Researcher: A tyrosine stands out from a helix of our target, a transposase IS200-like domain-containing protein from Methanomicrobia, and meets both helices of a 79-residue minibinder.

The target sequence is: MYNINYHMVWSTKYRKKVLTGEIADFLKQLHERIATEKGVTLAEQEVMPDHVHLFVTAHPKFSPSNFVKIFKGITAKELFEKFPLLRSKMYHRGHLWNPSYYCGTMGDVTKDVILKYIEMQKVKDDSPEIA

The starting binder is: DEDEEMTPEEKKLYKKLAKQMAKKLMRMAKKVERLEKKGDPKAAALKALANQIGEHFATFLIVPPPSLLPKMEALVNMQ

In silico complex, binder last:
């Protein structure tokens, strides 16, 4: 049985607050379906207006970057198909999600976050590197 | 990508709070290590709290909306 607990976070493009009401409900259903299809346990999820949290239990060989890519691709496609108005809210640019994401283990979340923050500081900038 | 939801003042506060949260998490992690080596039962509770704060910080690093700044400040100042 899988024994790594991941906490994954990513946001909508332009941080648009579009993940509400029926869109949020359908997105939660999509996350459950995709997790089942990919053989991972979705222990918990939270959908905020402009970002999502997925708490996933999976095998240690699990590739978080590939999984996030699949989740973002399928959810964007199906949300745009079911909610045509969402395309206009996203400026008809075809991108629901920002390309960046966070993924850490729940047992080492503090260390993972500190390391990510430190790496962000190596890039001198007037704004946070959160892309 | 430009953050249209934060003013220059809010961006300055965000950077300050993010630095403070990182320092707080480092101190908590060191304390957890000390307590674990001693077998102190407080280690588990402190580790859980540190990880909860870390999860919020992960959110702040990805999505730093101005509405989260008061929560960031509260977490930084937690005893």
């Amino acid at each position: 049985m899988y024994n790594i607990n991941y906490h994954m976070v990513w946001s909508t493009k332009y941080r648009k607050k579009v993940l509400t009401g029926e869109i949020a409900d359908f997105l939660k259903q999509l996350h459950e379906r995709i997790a089942t299809e990919k053989g991972v346990t979705l222990a918990e999820q939270e959908v905020m207006p402009d970002h999502v949290h997925l708490f996933v239990t999976a095998h240690p060989k699990f590739s978080p970057s590939n999984f996030v890519k699949i989740f973002k691709g399928i959810t964007a496609k199906e949300l745009f198909e079911k909610f045509p108005l969402l395309r206009s809210k996203m400026y008809h640019r075809g991108h629901l999600w920002n390309p960046s994401y966070y993924c850490g283990t729940m047992g080492d979340v503090t260390k993972d976050v500190i390391l990510k923050y430190i790496e962000m500081q190596k890039v001198k900038d007037d704004s946070p590197e959160i892309a | 990508d430009e953050d249209e939801e934060m003013t220059p003042e809010e961006k300055k506060l965000y950077k300050k709070l993010a630095k403070q949260m990182a320092k707080k998490l480092m101190r908590m992690a060191k304390k957890v290590e000390r307590l674990e080596k001693k077998g102190d039962p407080k280690a588990a509770a402190l580790k859980a709290l540190a990880n909860q704060i870390g999860e919020h910080f992960a959110t702040f690093l990805i999505v730093p909306p101005p509405s989260l700044l008061p929560k960031m400040e509260a977490l930084v100042n937690m005893q």

What kind of evidence describes this pair?

Modeller: All structures and binding effects here are computed, and none of these binders has been made or assayed. Your tyrosine is target Tyr117. The site includes its helix, the neighbouring strands and several loops. Each trial is compared with the template, the best design so far.

Researcher: The first trial is A50Y, in binder helix 2. What happens?

Modeller: Ala50 makes a backbone hydrogen bond to target Thr110. The variant ranks far lower, and its position on the target is uncertain. A bulky ring may be hard to fit so near the target helix.

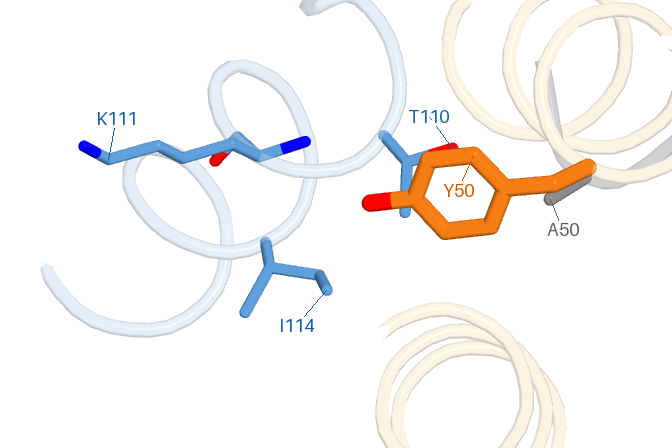
A50Y overlaid on the template's pose near target Thr110, Lys111 and Ile114, with the old side chain gray, the new one orange and target residues blue. Here and below, any dashes link polar atoms that lie close in one sampled model; only those that persist from model to model count as bonds in the text.

Researcher: What about K19M, in helix 1?

Modeller: Lys19 only grazes target Tyr117. Predicted affinity falls. No reliable binding arrangement emerges, and that faint original contact does not explain the loss.

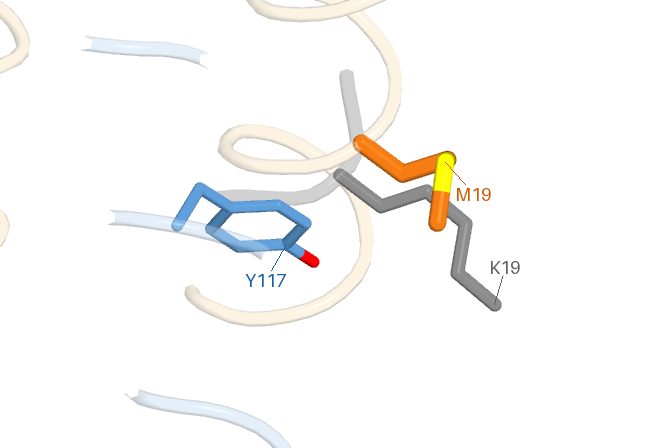
K19M beside target Tyr117.

Researcher: How does A58W+P64Y fare?

Modeller: Ala58, in helix 2, rests against target Tyr102, while Pro64, in the following loop, touches target Arg15 and makes a backbone hydrogen bond to it. This is a much poorer predicted binder, with no dependable placement. Tryptophan may crowd the interface, but either mutation could be responsible.

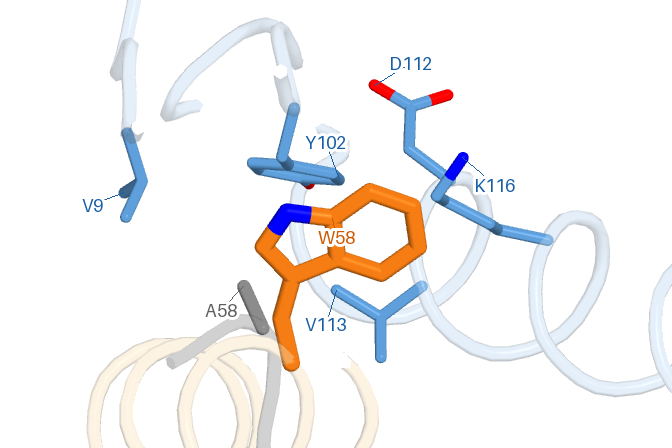
A58W overlaid on the template's pose near target Val9, Tyr102 and Val113.

Researcher: And N51W, in helix 2?

Modeller: Asn51 lies against target Val109 and hydrogen-bonds to both the backbone and side chain of Thr110. Predicted affinity falls sharply, so the starting design remains the template. The new contacts are uncertain, but a large indole probably cannot reproduce the bonding of a compact amide that both donates and accepts.

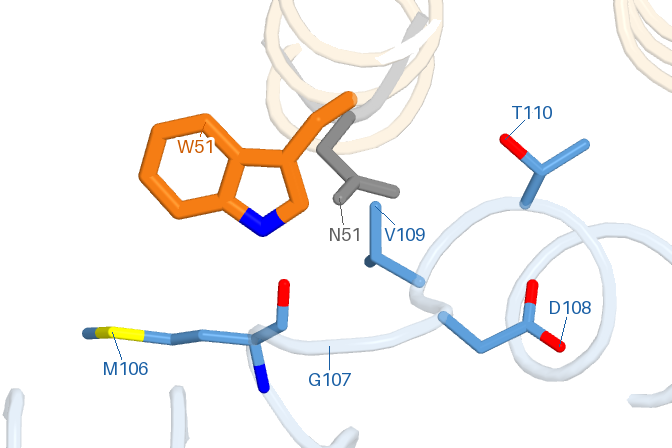
N51W beside the target stretch from Met106 to Thr110.

Researcher: What does A50S+P65S do?

Modeller: Ala50 has its backbone bond to target Thr110, and binder loop residue Pro65 just brushes target Arg15. The pair ranks higher and becomes the template. Ser50 keeps the backbone bond and adds a side-chain hydrogen bond to Thr110, while Ser65 stays marginal. Binder Val63 gains contact with target Arg15, although binder Tyr14 and Lys15 leave target Pro128 and Asp126. A small hydroxyl pairing with threonine is a plausible benefit, though neither mutation is tried alone.

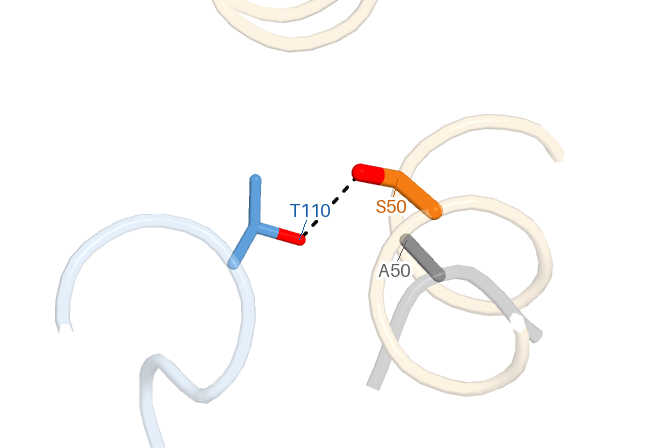
A50S beside target Thr110.

Researcher: What comes of K15R, in helix 1?

Modeller: Lys15 now has no lasting contact with the target. Predicted affinity is essentially unchanged, and the template keeps lysine. Arginine preserves the charge and reaches target Ala131, but touching the very end of the chain probably offers little.

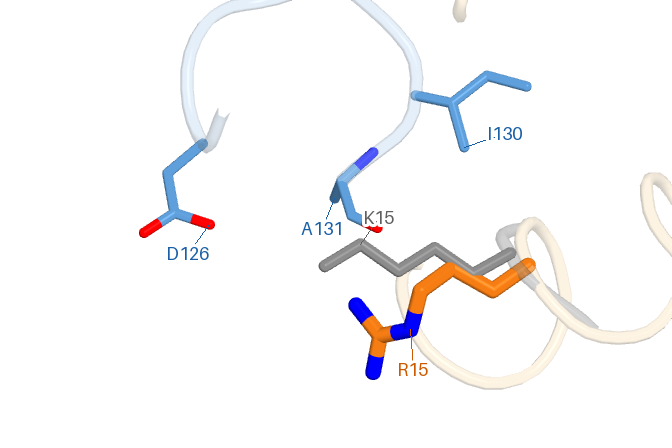
K15R with target Asp126, Ile130 and Ala131.

Researcher: And E55M, in helix 2?

Modeller: Glu55 sits against target Val109. The mutant is a better predicted binder, and E55M is carried forward. Met55 retains Val109 and also reaches target His7 and Phe55 on the strands and Met106 in a loop. This patch is largely nonpolar, so a flexible hydrophobic side chain likely suits it better than a carboxylate, which is costly to take out of water.

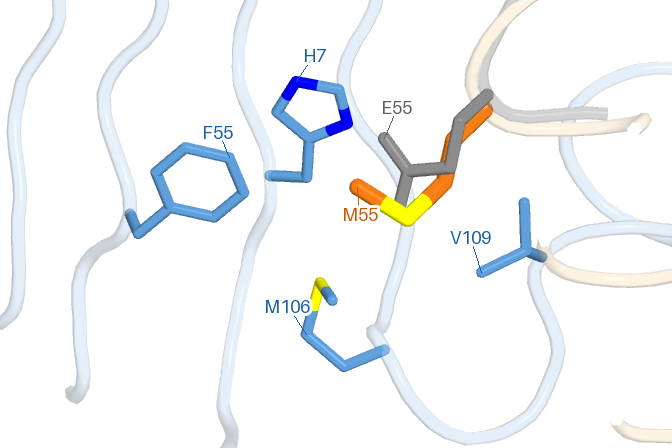
E55M among target His7, Phe55, Met106 and Val109.

Researcher: How about E4S+A58L?

Modeller: Glu4, in the binder's opening loop, touches target Arg15 and forms a salt bridge with Lys17, though it lies near the like-charged Asp50. Ala58 meets target Tyr102. The variant ranks far lower. Ser4 has no stable partner, and Leu58 contacts target Tyr102 and Val113. Meanwhile, binder Met55, Leu61 and Ile62 lose target Met106, Lys116 and Trp10, respectively. Leucine may wedge the helix away, which would fit the tryptophan trial, but the lost salt bridge could also matter.

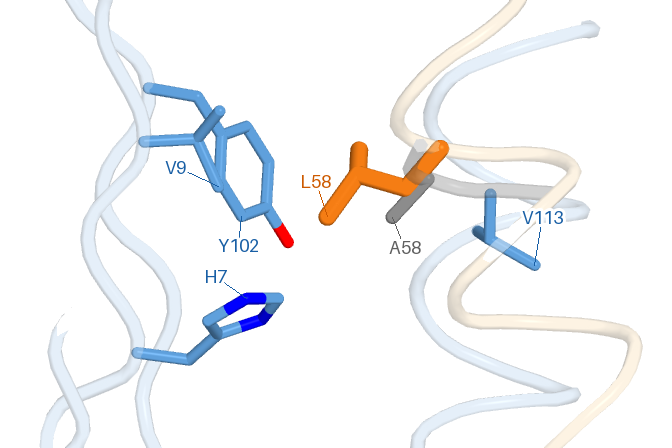
A58L among target His7, Val9, Tyr102 and Val113.

Researcher: What happens with A22M, in helix 1?

Modeller: Ala22 lies against target Tyr117. Predicted affinity falls with methionine. It touches target Ile114 as well as Tyr117, but binder Asn51 loses a hydrogen bond to target Thr110. The added bulk may shift the binder enough to disturb that polar contact.

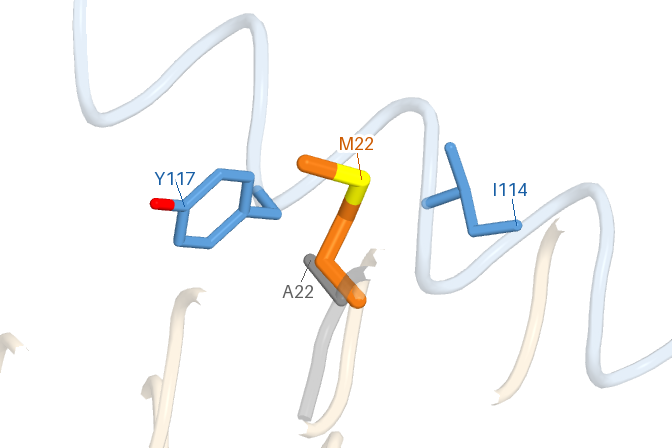
A22M beside target Ile114 and Tyr117.

Researcher: And F57S, in helix 2?

Modeller: Phe57 nestles against target Val113 and Tyr117. Serine gives a far poorer predicted binder. It still touches Tyr117 and makes a backbone hydrogen bond there, but the Val113 contact disappears. So do the salt bridge from binder Glu4 to target Lys17 and the backbone bond from binder Pro64 to target Arg15. The new bond apparently cannot replace the ring's broad hydrophobic surface.

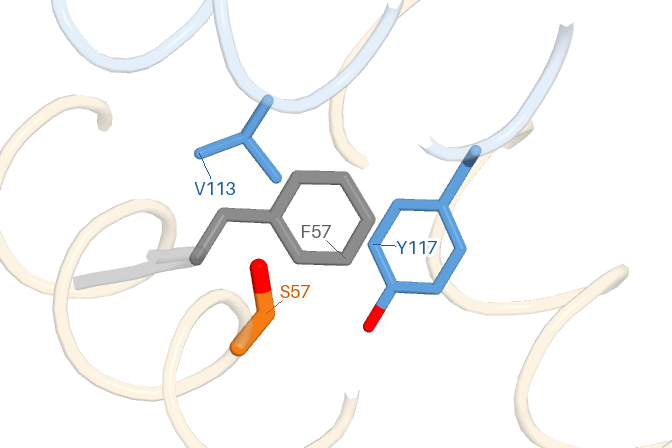
F57S beside target Val113 and Tyr117.

Researcher: Where does E2D+G54Y land?

Modeller: Glu2, in the opening loop, contacts target Lys17, and Gly54, in helix 2, skims target Val109 and Val113. The pair ranks much lower, and no trustworthy complex is predicted. Glycine's light contact may reflect a gap too narrow for a ring, although its effect cannot be separated from that of E2D.

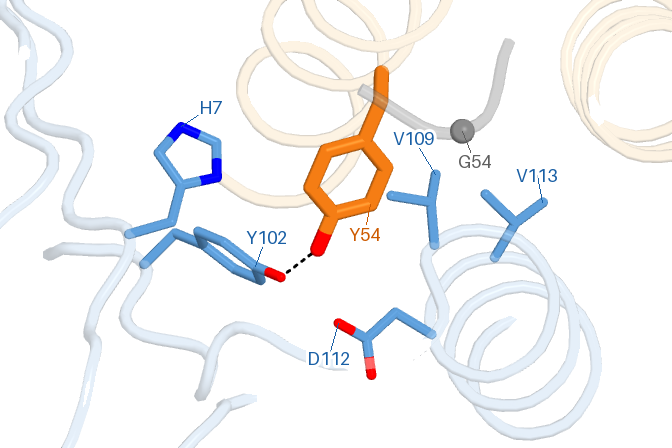
G54Y near target His7, Tyr102, Val109 and Val113.

Researcher: What about D1G+F57M?

Modeller: Asp1, at the binder's tip, forms a salt bridge with target Lys16, and Phe57 covers target Val113 and Tyr117. The result is a poorer predicted binder. Gly1 holds no steady contact, while Met57 keeps the ring's partners. The loss is smaller than with serine, consistent with methionine supplying some hydrophobic packing, but the missing salt bridge clouds the comparison.

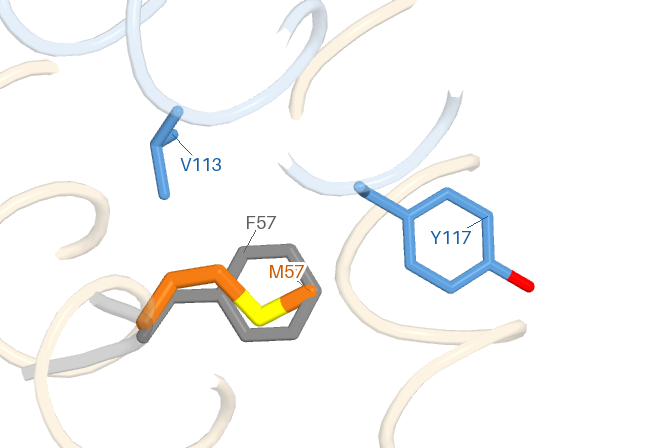
F57M beside target Val113 and Tyr117.

Researcher: How does S50K compare?

Modeller: Ser50 bonds to target Thr110 through its backbone and hydroxyl. The variant ranks about level, so serine stays. Lys50 also hydrogen-bonds to Thr110, though binder Leu25 loses target Thr110 and Ile114, and binder Asn51 loses its bond to the Thr110 backbone. The contacts do not explain why those losses cost so little. Position 50 seems to tolerate a long, flexible polar chain much better than tyrosine's rigid ring.

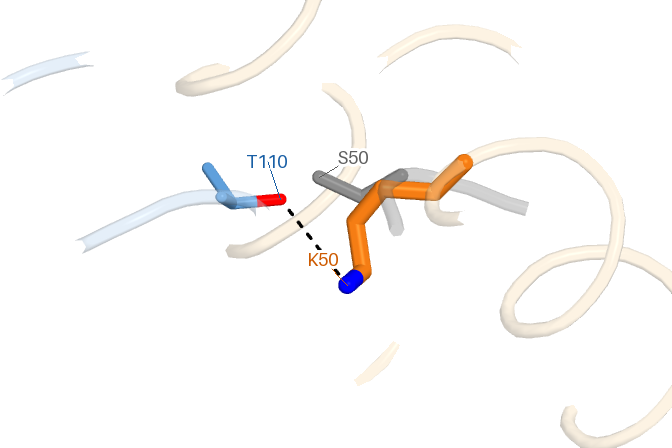
S50K beside target Thr110.

Researcher: And I62K+V63A, at the end of helix 2?

Modeller: Ile62 sits among target Val9, Trp10, Tyr101 and Tyr102, and Val63 touches target Arg15 and His51. Predicted affinity falls steeply, leaving the binder without a credible placement. Burying a charge among these nonpolar and aromatic residues is probably costly, and trimming the valine may add to the loss.

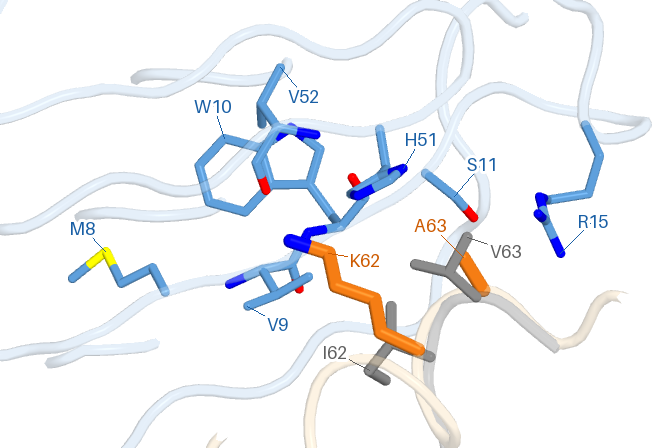
I62K+V63A overlaid on the template's pose near target Val9, Trp10, Arg15 and His51.

Researcher: What follows from A29L+P64G?

Modeller: Ala29, in helix 1, scarcely reaches target Thr110, and Pro64 has its backbone bond to target Arg15. Predicted affinity rises, and both mutations enter the template. Leu29 leans on target Lys111, while Gly64 only brushes Arg15. Binder Asp3 gains a hydrogen bond to target Tyr91, and binder Ala18 and Ser50 settle against target Tyr117 and Thr110. Binder Leu61 and Val63 give up target Lys116 and Arg15. Leucine may benefit from lysine's hydrocarbon stem, and glycine may let the loop relax, but their shares are unknown.

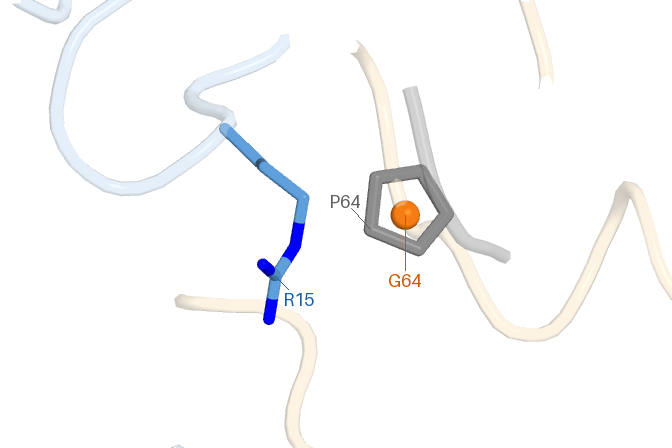
P64G beside target Arg15.

Researcher: What does D3E+M55T do?

Modeller: Asp3, in the opening loop, has that bond to target Tyr91, and Met55 spans target His7, Phe55, Met106 and Val109. This variant ranks lower. Glu3 merely grazes target Tyr14 and Arg15, Thr55 keeps only His7, and binder Glu4 loses its salt bridge. Threonine is probably too short to cover the patch, though the loop changes may contribute.

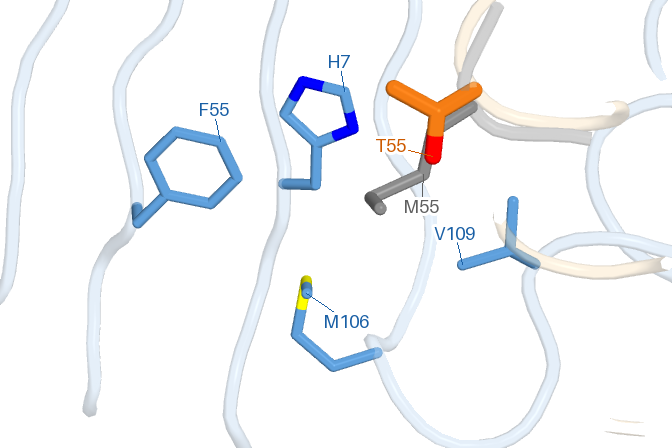
M55T among target His7, Phe55, Met106 and Val109.

Researcher: And L25G, in helix 1?

Modeller: Leu25 presses against target Thr110 and Ile114. Glycine makes a much poorer predicted binder and hardly reaches either. Binder Leu29 and Ala58 pick up target Thr110 and Val113, but binder Asp3 loses its hydrogen bond, Glu4 its salt bridge and Ser50 its packing. Removing leucine likely leaves a cavity, and glycine may also destabilize the helix.

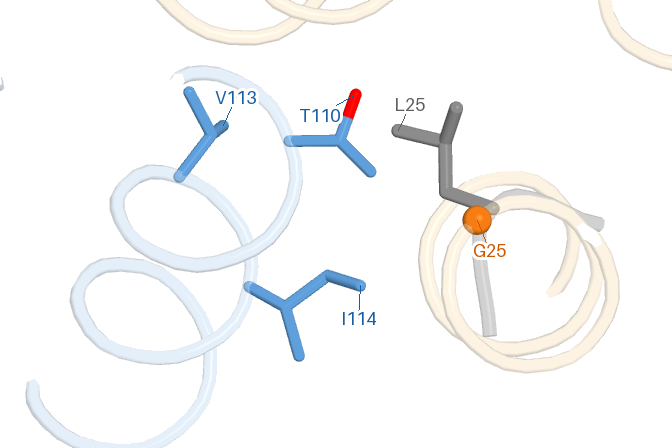
L25G near target Thr110, Val113 and Ile114.

Researcher: Which design is best overall?

Modeller: The one carrying A29L+A50S+E55M+P64G+P65S. It ranks far higher than the start, and its interface is confidently predicted.

Its sequence is: DEDEEMTPEEKKLYKKLAKQMAKKLMRMLKKVERLEKKGDPKAAALKALSNQIGMHFATFLIVGSPSLLPKMEALVNMQ

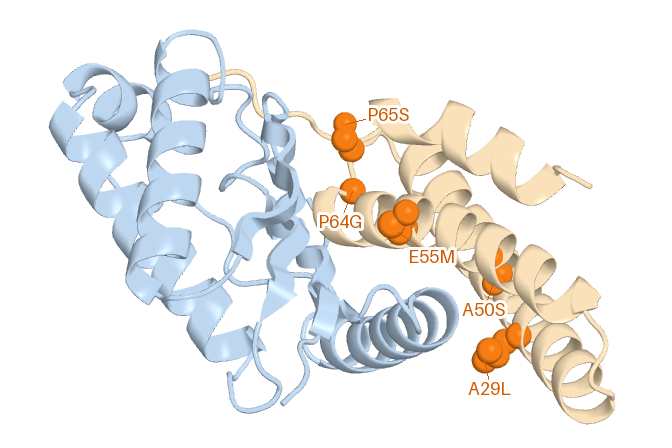
The final complex, with the target pale blue, the binder pale orange and side chains that differ from the start as orange spheres.

Researcher: So what does this target want from a binder?

Modeller: The predictions favor hydrophobic cover along the target helix, with binder Leu25 and Met26 against Ile114, Leu29 against Lys111, and an aromatic Phe57 against Val113 and Tyr117. Toward the strands, they favor a long nonpolar side chain at binder position 55 and a branched hydrophobic one at 62. Target Thr110 is best served by hydrogen-bonding partners, here Ser50 and Asn51.

They disfavor large rings at binder positions 50 and 51, extra bulk at 22, methionine in place of Lys19, and very small residues at 25 or 57. Less certainly, because those mutations come in pairs, they favor keeping 54 and 58 small, keeping charge out of 62, and retaining the acidic opening loop near the target's lysines.